# Substitutions in a minibinder against ribosomal protein bL17

The target was large ribosomal subunit protein bL17 from unclassified Elusimicrobiota.

Target sequence: MKTFAGRKLGRPTASRMMMLRNLATSLLQHEKIITTLPRAKELSRYAEKIITAAKGEVPVTARREVSGKVLNRDVQKKLFEVLVPRYSARSGGYTQIVRTGFRTGDSAPMALIRLIP

Starting minibinder: SQAAQEAENRRRVIGVVESVRRRYAADPNRELEEWYRVLAENFGDDPKIRPALERARRTIEEKRGQ

Predicted complex (target, then binder):
Amino acid sequence: MKTFAGRKLGRPTASRMMMLRNLATSLLQHEKIITTLPRAKELSRYAEKIITAAKGEVPVTARREVSGKVLNRDVQKKLFEVLVPRYSARSGGYTQIVRTGFRTGDSAPMALIRLIP
Amino acid sequence: SQAAQEAENRRRVIGVVESVRRRYAADPNRELEEWYRVLAENFGDDPKIRPALERARRTIEEKRGQ
């Protein structure tokens, strides 16, 4: 039996971070999207961090943190005016992931990720 | 662009719906029916996605009738 050395996940690359920003902006805008299962899991954590940051007590700090992650001003407006009020009494769990099939070609597992209503 | 991202997401949804339809046509099963139901529930209001959902529904109905 081979022993595993300790292994850490590396930091995301610049292209992965851009992908996450685009996916999060799309999720906040449309409130439901399809992507691969691994990306849905990453996106869930990332999008929930954005919503939590937007709920922050100091408005200027919240807006500064969000502006680097949400790439569209209309979506930023929706986040603060619609989504923050929606989740004001909820502490986390703003997204849900449901498997919905496989991608043609490589059969990658696909999932729906959606904002909780 | 926002329009490009929306179009890409819609294309991805349509592709998954078509994958479910084709797999069901080849091998009908309840898991594929449940995935169809989730897709229809969440995207059935989008007029650009609805035609793919209707094709999948018809395939499912045809295979169930066999």
């Amino acid at each position: 039996m081979k022993t595993f050395a300790g292994r850490k996940l590396g930091r995301p690359t610049a292209s992965r971070m851009m992908m996450l920003r685009n996916l999060a902006t799309s999720l906040l805008q449309h409130e439901k999207i399809i992507t691969t299962l691994p990306r849905a899991k990453e996106l869930s954590r990332y999008a929930e961090k954005i919503i939590t940051a937007a709920k922050g007590e100091v408005p200027v700090t919240a807006r500064r943190e969000v502006s680097g992650k949400v790439l569209n001003r209309d979506v930023q407006k929706k986040l603060f005016e619609v989504l923050v009020p929606r989740y004001s009494a909820r502490s986390g769990g703003y997204t849900q992931i449901v498997r919905t099939g496989f991608r043609t070609g490589d059969s990658a597992p696909m999932a729906l990720i959606r904002l909780i209503p | 662009s926002q329009a490009a991202q929306e179009a890409e997401n819609r294309r991805r949804v349509i592709g998954v719906v078509e994958s479910v339809r084709r797999r069901y046509a080849a091998d009908p099963n309840r898991e594929l029916e449940e995935w169809y139901r989730v897709l229809a529930e969440n995207f059935g209001d989008d007029p650009k996605i609805r035609p793919a959902l209707e094709r999948a529904r018809r395939t499912i109905e045809e295979k169930r009738g066999q």

All structures described here, and all effects on binding judged from their interfaces, were computed rather than measured.

## Candidate 1: Q2A and A26K

With Q2A and A26K, interaction with the target was predicted to be essentially unaffected. In the binder's first helix, Gln2 had hydrogen-bonded to target Gln29 and Asn72, which alanine only grazed. Binder position 26 made no lasting contact as either residue. The Gln2 bonds therefore appeared dispensable, and the starting design remained the parent sequence.

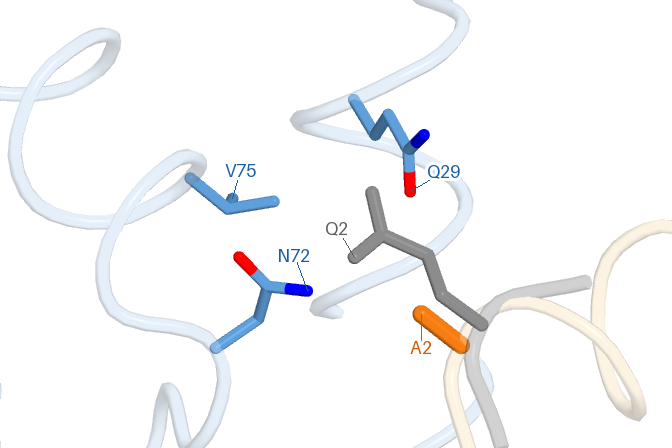
Q2A beside target Gln29, Asn72 and Val75, with the old side chain in gray, the new one in orange and target residues in blue. Dashes in these pictures mark polar contacts in a single prediction; only those that persist from model to model count as bonds in the text.

## Candidate 2: R12I and V13L

The computed effect of R12I with V13L on binding was roughly neutral, and the pair was not kept. In helix 1, Arg12 had hydrogen-bonded to the backbone of target Ile34 and rested against Ile34 and Met110, whereas Ile12 merely brushed Met110. Leu13 leaned on Ile34 as valine had. Elsewhere, binder Glu6 gained a hydrogen bond to target His30, and binder Asn42 settled against target Lys32, so losses and gains may have balanced.

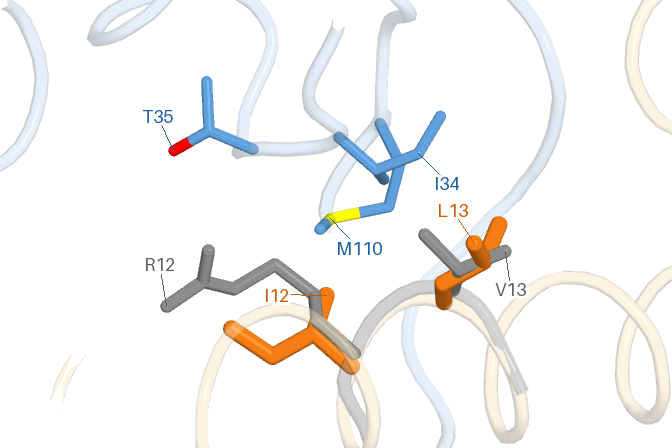
R12I and V13L with target Ile34, Thr35 and Met110.

## Candidate 3: N42H

Following N42H, predicted binding was reduced. Asn42, in the binder's second helix, had hydrogen-bonded through its backbone to target Lys32, lain against Leu112 and formed another hydrogen bond with Arg114. The variant could not be placed reliably on the target and was dropped. An imidazole ring may have been a poor fit for a site that accommodated a small amide.

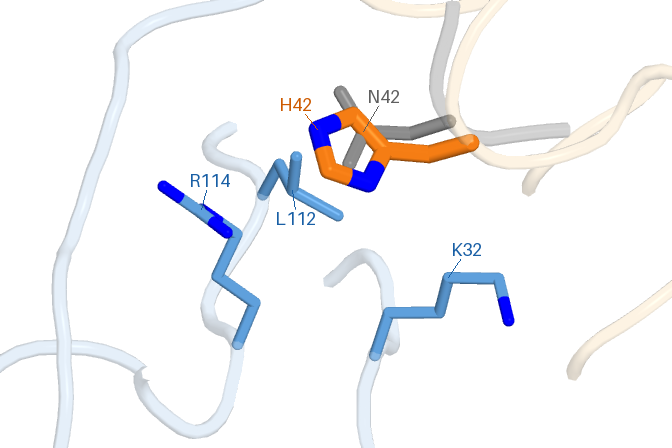
N42H among target Lys32, Leu112 and Arg114.

## Candidate 4: R12N and N42D

Together, R12N and N42D seemed to diminish modelled affinity. No dependable binding arrangement emerged, and the parent sequence stood. Aspartate might have been expected to suit the positive Lys32 and Arg114 of the target, but with binder Arg12 replaced at the same time, the loss could not be assigned to either substitution.

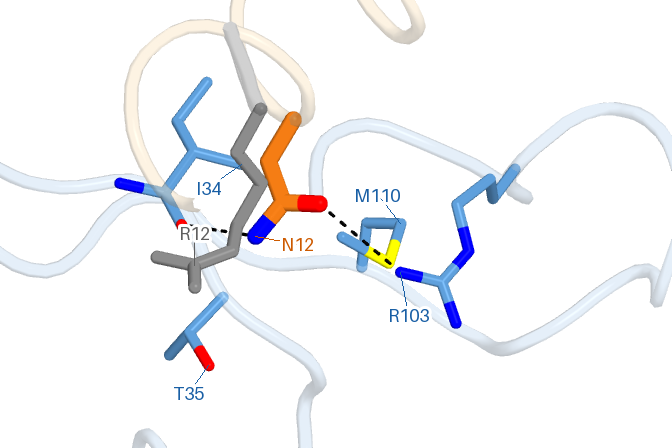
R12N with target Ile34, Thr35, Arg103 and Met110.

## Candidate 5: R12I

With R12I alone, interaction with the target was predicted to be favored. Ile12 gave up arginine's hydrogen bond and its contact with target Met110 but stayed against target Ile34, plausibly a good partner for a compact hydrophobic side chain. Binder Glu6 gained a hydrogen bond to target His30, and the backbone of binder Trp35 gained one to target Thr100, while binder Val38 lost contact with Thr100.

Comparison with candidate 2 suggested that V13L had masked the benefit, showing how a neutral pair can conceal a useful substitution. R12I entered the parent sequence.

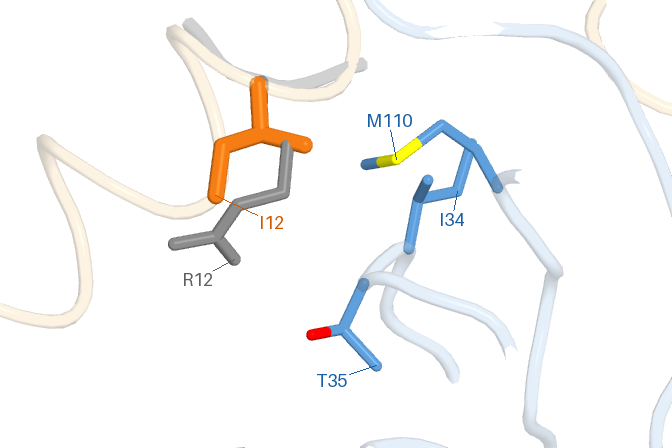
R12I beside target Ile34, Thr35 and Met110.

## Candidate 6: E6Q

The predicted effect of E6Q on binding was negligible, and glutamate was retained. In helix 1, Gln6 still lay against target His30 but did not hydrogen-bond to it, and the bond between binder Trp35 and target Thr100 also disappeared. Both bonds had arrived with R12I, so they were probably not the main source of its benefit.

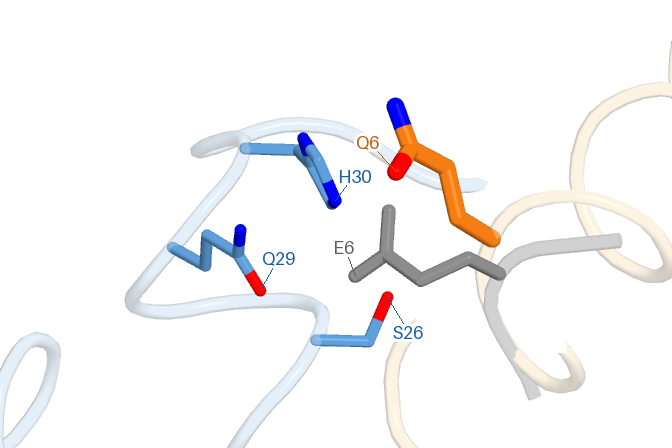
E6Q near target Ser26, Gln29 and His30.

## Candidate 7: N42Q

After N42Q, computed binding was sharply reduced, and the substitution was discarded. Binder Asn42 had engaged target Lys32, Leu112 and Arg114, but the glutamine variant gave no trustworthy complex. Glutamine carries the same amide one methylene farther out, which suggested that this site was sensitive to side-chain length.

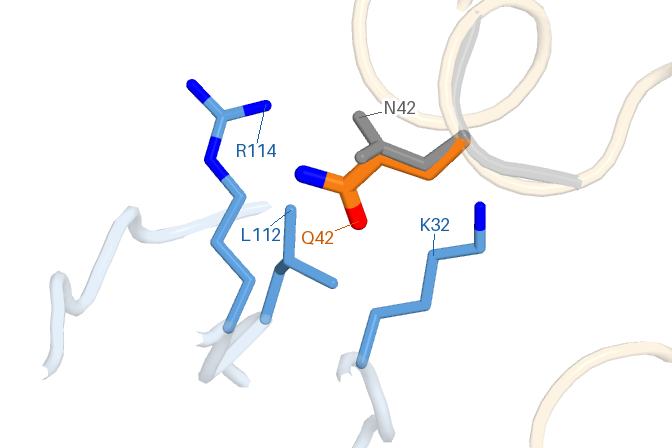
N42Q, overlaid on the parent sequence's pose, with target Lys32, Leu112 and Arg114.

## Candidate 8: V13K and R23H

V13K with R23H appeared to leave predicted affinity intact, and neither was carried forward. In helix 1, Lys13 preserved the contact with target Ile34, presumably through its hydrocarbon stem. His23 lost arginine's packing against target Phe102 and its hydrogen bond to Ser107. A new hydrogen bond from binder Arg22 to target Thr104 may have compensated.

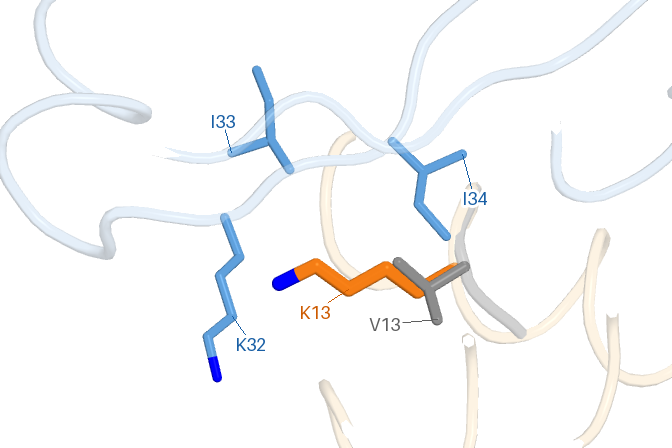
V13K alongside target Lys32, Ile33 and Ile34.

## Candidate 9: V16L

In the V16L variant, the modelled interaction was disfavored, so valine stayed. Binder Val16 had touched target Met110, and leucine reached Ile34 as well. Farther along helix 1, however, Ser19 lost its hydrogen bond to the backbone of target Phe102, and Arg23 no longer packed against that residue. Binder Asn9 also switched its hydrogen bond from target Ser26 to the Ile34 backbone. The larger side chain may have shifted the helix, adding a local contact at its neighbors' expense.

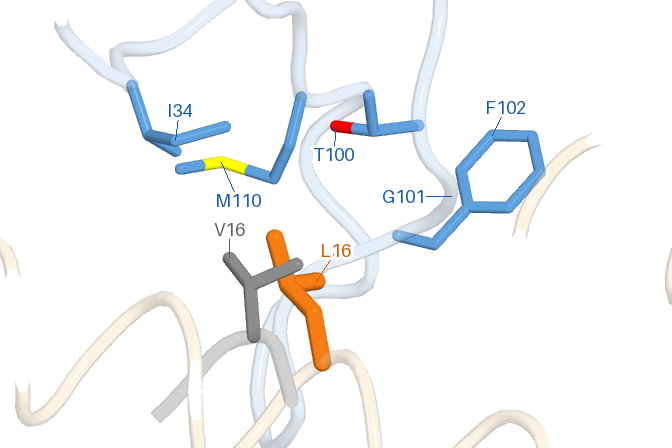
V16L with target Ile34, Thr100, Gly101, Phe102 and Met110.

## Candidate 10: W35R

The computed effect of W35R on binding was unfavorable, and it was not adopted. From helix 2, Trp35 had covered target Thr100, Gly101 and Phe102. Arginine contacted target Arg99 and Thr100 and hydrogen-bonded to the Arg99 backbone, but let go of Gly101 and Phe102. Although binder Val16 gained contact with Thr100, this strand seemed to prefer an aromatic face to a flexible, positively charged chain.

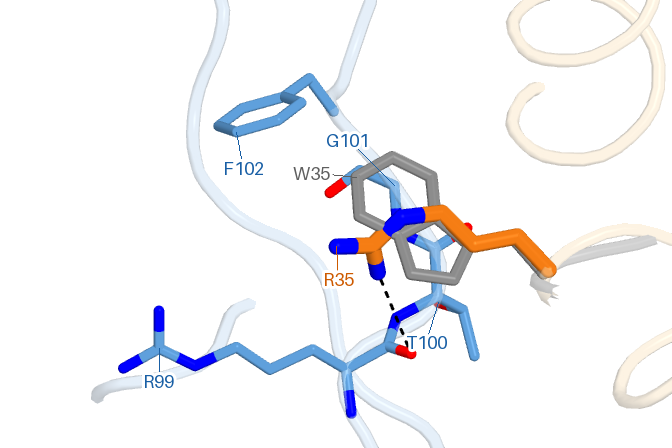
W35R against target Arg99, Thr100, Gly101 and Phe102.

## Candidate 11: V16I

Following V16I, predicted binding fell steeply. Valine had sat against target Met110, whereas the isoleucine variant found no well-defined placement and was set aside. Both leucine and isoleucine add a single carbon, and both fared worse, so binder position 16 probably had little spare room.

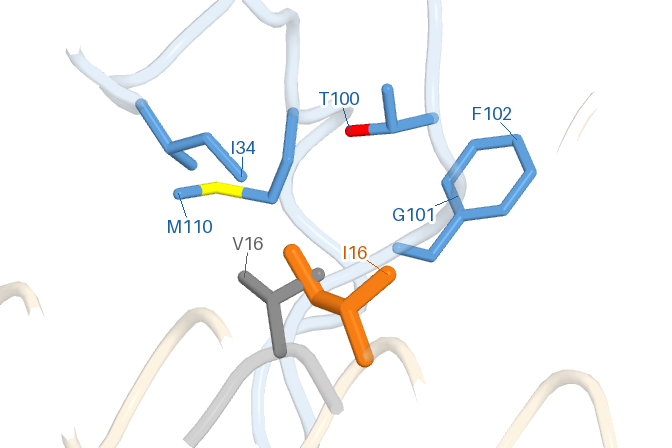
V16I among target Ile34, Thr100, Gly101, Phe102 and Met110.

## Candidate 12: W35F

W35F seemed to enhance modelled affinity. Binder Phe35 kept tryptophan's contacts with target Thr100, Gly101 and Phe102, including the backbone hydrogen bond to Thr100, and also lay against Arg99. One helical turn away, binder Glu31 formed a salt bridge with that arginine. The smaller ring may have preserved the aromatic cover while letting helix 2 sit more snugly. W35F joined R12I in the parent sequence.

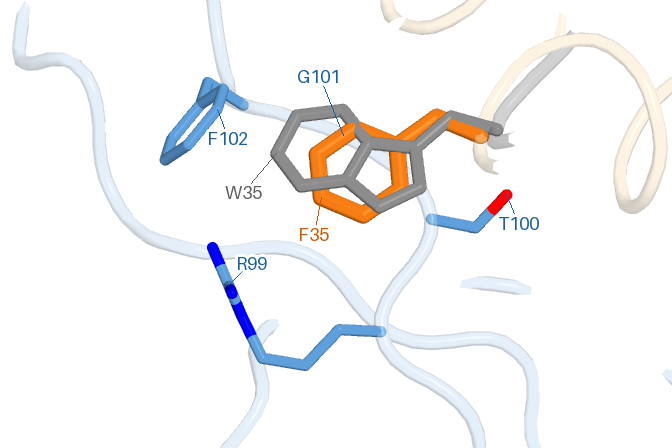
W35F against target Arg99, Thr100, Gly101 and Phe102.

## Candidate 13: N42H

With N42H in the updated parent sequence, interaction was predicted to be strongly disfavored. Once again, no reliable complex replaced the one in which binder Asn42 met target Lys32, Leu112 and Arg114. The gains at binder positions 12 and 35 had evidently not made histidine acceptable, and asparagine was kept.

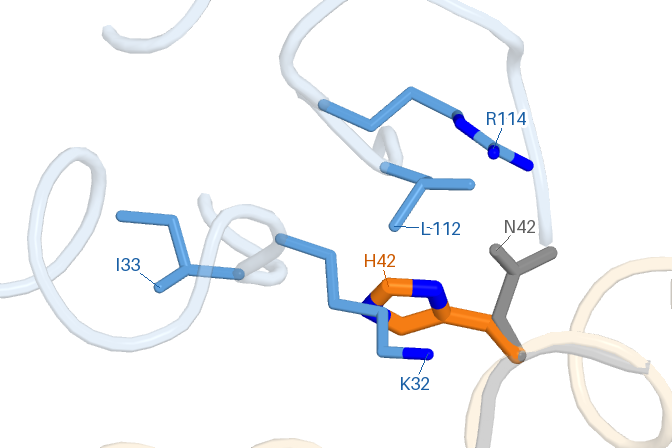
N42H, superimposed on the parent sequence's pose, with target Lys32, Ile33, Leu112 and Arg114.

## Candidate 14: Q2R and L39F

The predicted effect of Q2R with L39F on binding was highly unfavorable, and both were dropped. Binder Gln2 had contacted target Gln29 and Asn72, while Leu39 in helix 2 had rested on target Thr100. The variant's position on the target was uncertain. Crowding by Phe39 was one possible cause, but neither substitution was tested alone.

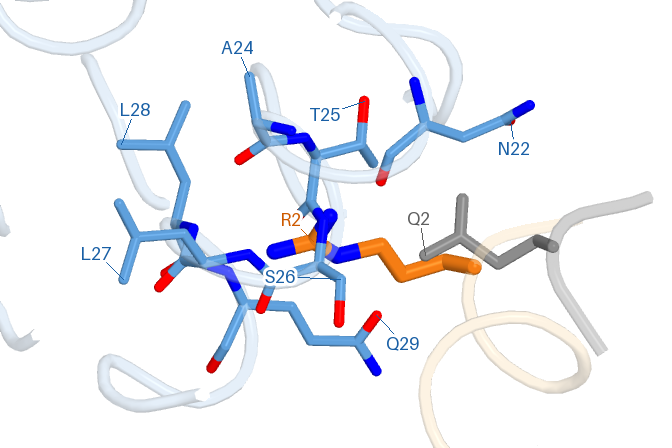
Q2R, overlaid on the parent sequence's pose, with target residues Asn22 through Gln29.

## Candidate 15: R37E

After R37E, computed binding was greatly reduced, and the parent sequence was retained. Arg37 in helix 2 had made no persistent contact with the target, yet the variant could not be positioned with confidence. The contacts did not explain this result, although reversing a charge might have disturbed the binder's own fold.

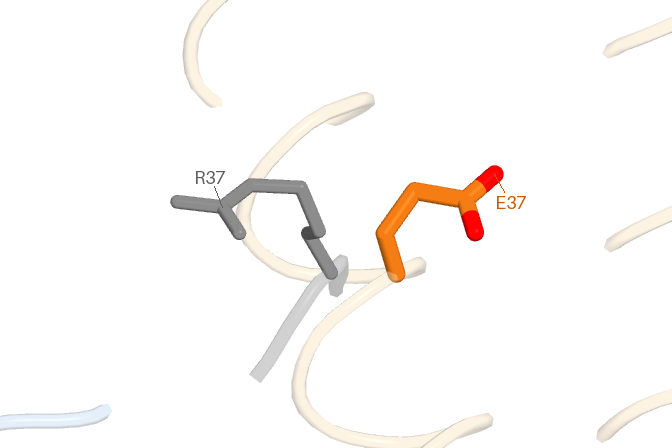
R37E on the binder, with no target residue close enough to be drawn.

## Candidate 16: N9Q and D27N

N9Q with D27N appeared to enhance predicted affinity, and both were carried forward. In helix 1 of the parent sequence, Asn9 had hydrogen-bonded to target Ser26. Gln9 instead packed against target Ile33 and bonded to the Ile34 backbone, as asparagine had in the starting design. Binder position 27, in a loop, had no stable target contact before or after, and binder Asn42 lost its packing against target Lys32. The longer amide may have reached the strand more comfortably, but a contribution from D27N could not be excluded.

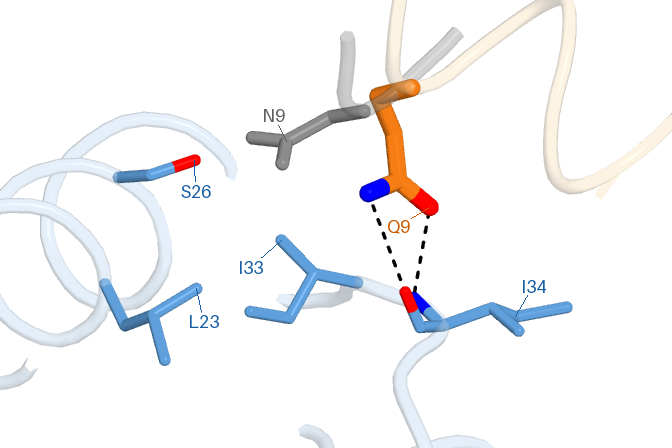
N9Q with target Leu23, Ser26, Ile33 and Ile34.

## The design with N9Q, R12I, D27N and W35F

Candidate 16 was the best overall. It had a confidently modelled interface and was predicted to bind far better than the starting design.

Final sequence: SQAAQEAEQRRIVIGVVESVRRRYAANPNRELEEFYRVLAENFGDDPKIRPALERARRTIEEKRGQ

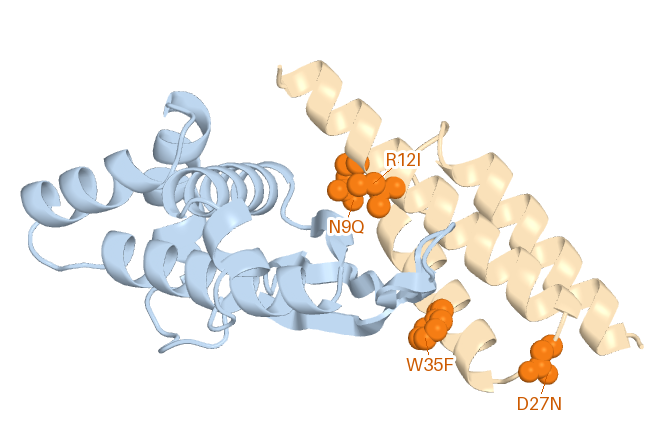
The whole final complex, with the target in pale blue, the binder in pale orange and the side chains that differ from the start as orange spheres.

## What the predictions favored against bL17

Along binder helix 1, the predictions favored compact hydrophobic side chains: Ile12 and Val13 against target Ile34, and Val16 against target Gly101 and Met110. Polar binder residues flanked them, with Gln9 and Ser19 hydrogen-bonding to the target backbone at Ile34 and Phe102, respectively.

Along helix 2, they favored an aromatic residue at position 35, preferably phenylalanine, over target Arg99 to Phe102, with binder Glu31 pairing with Arg99. Binder Val38, Leu39 and Phe43 added nonpolar packing across target Val98, Thr100, Ile34 and Leu112. Position 42 did best with the short amide of asparagine, beside target Lys32, Leu112 and Arg114.

Binder positions 2, 6, 13 and 23 tolerated some change. The predictions argued against enlarging Val16, replacing Asn42, placing arginine at position 35 or reversing the charge of Arg37, and against the pairs R12N with N42D and Q2R with L39F.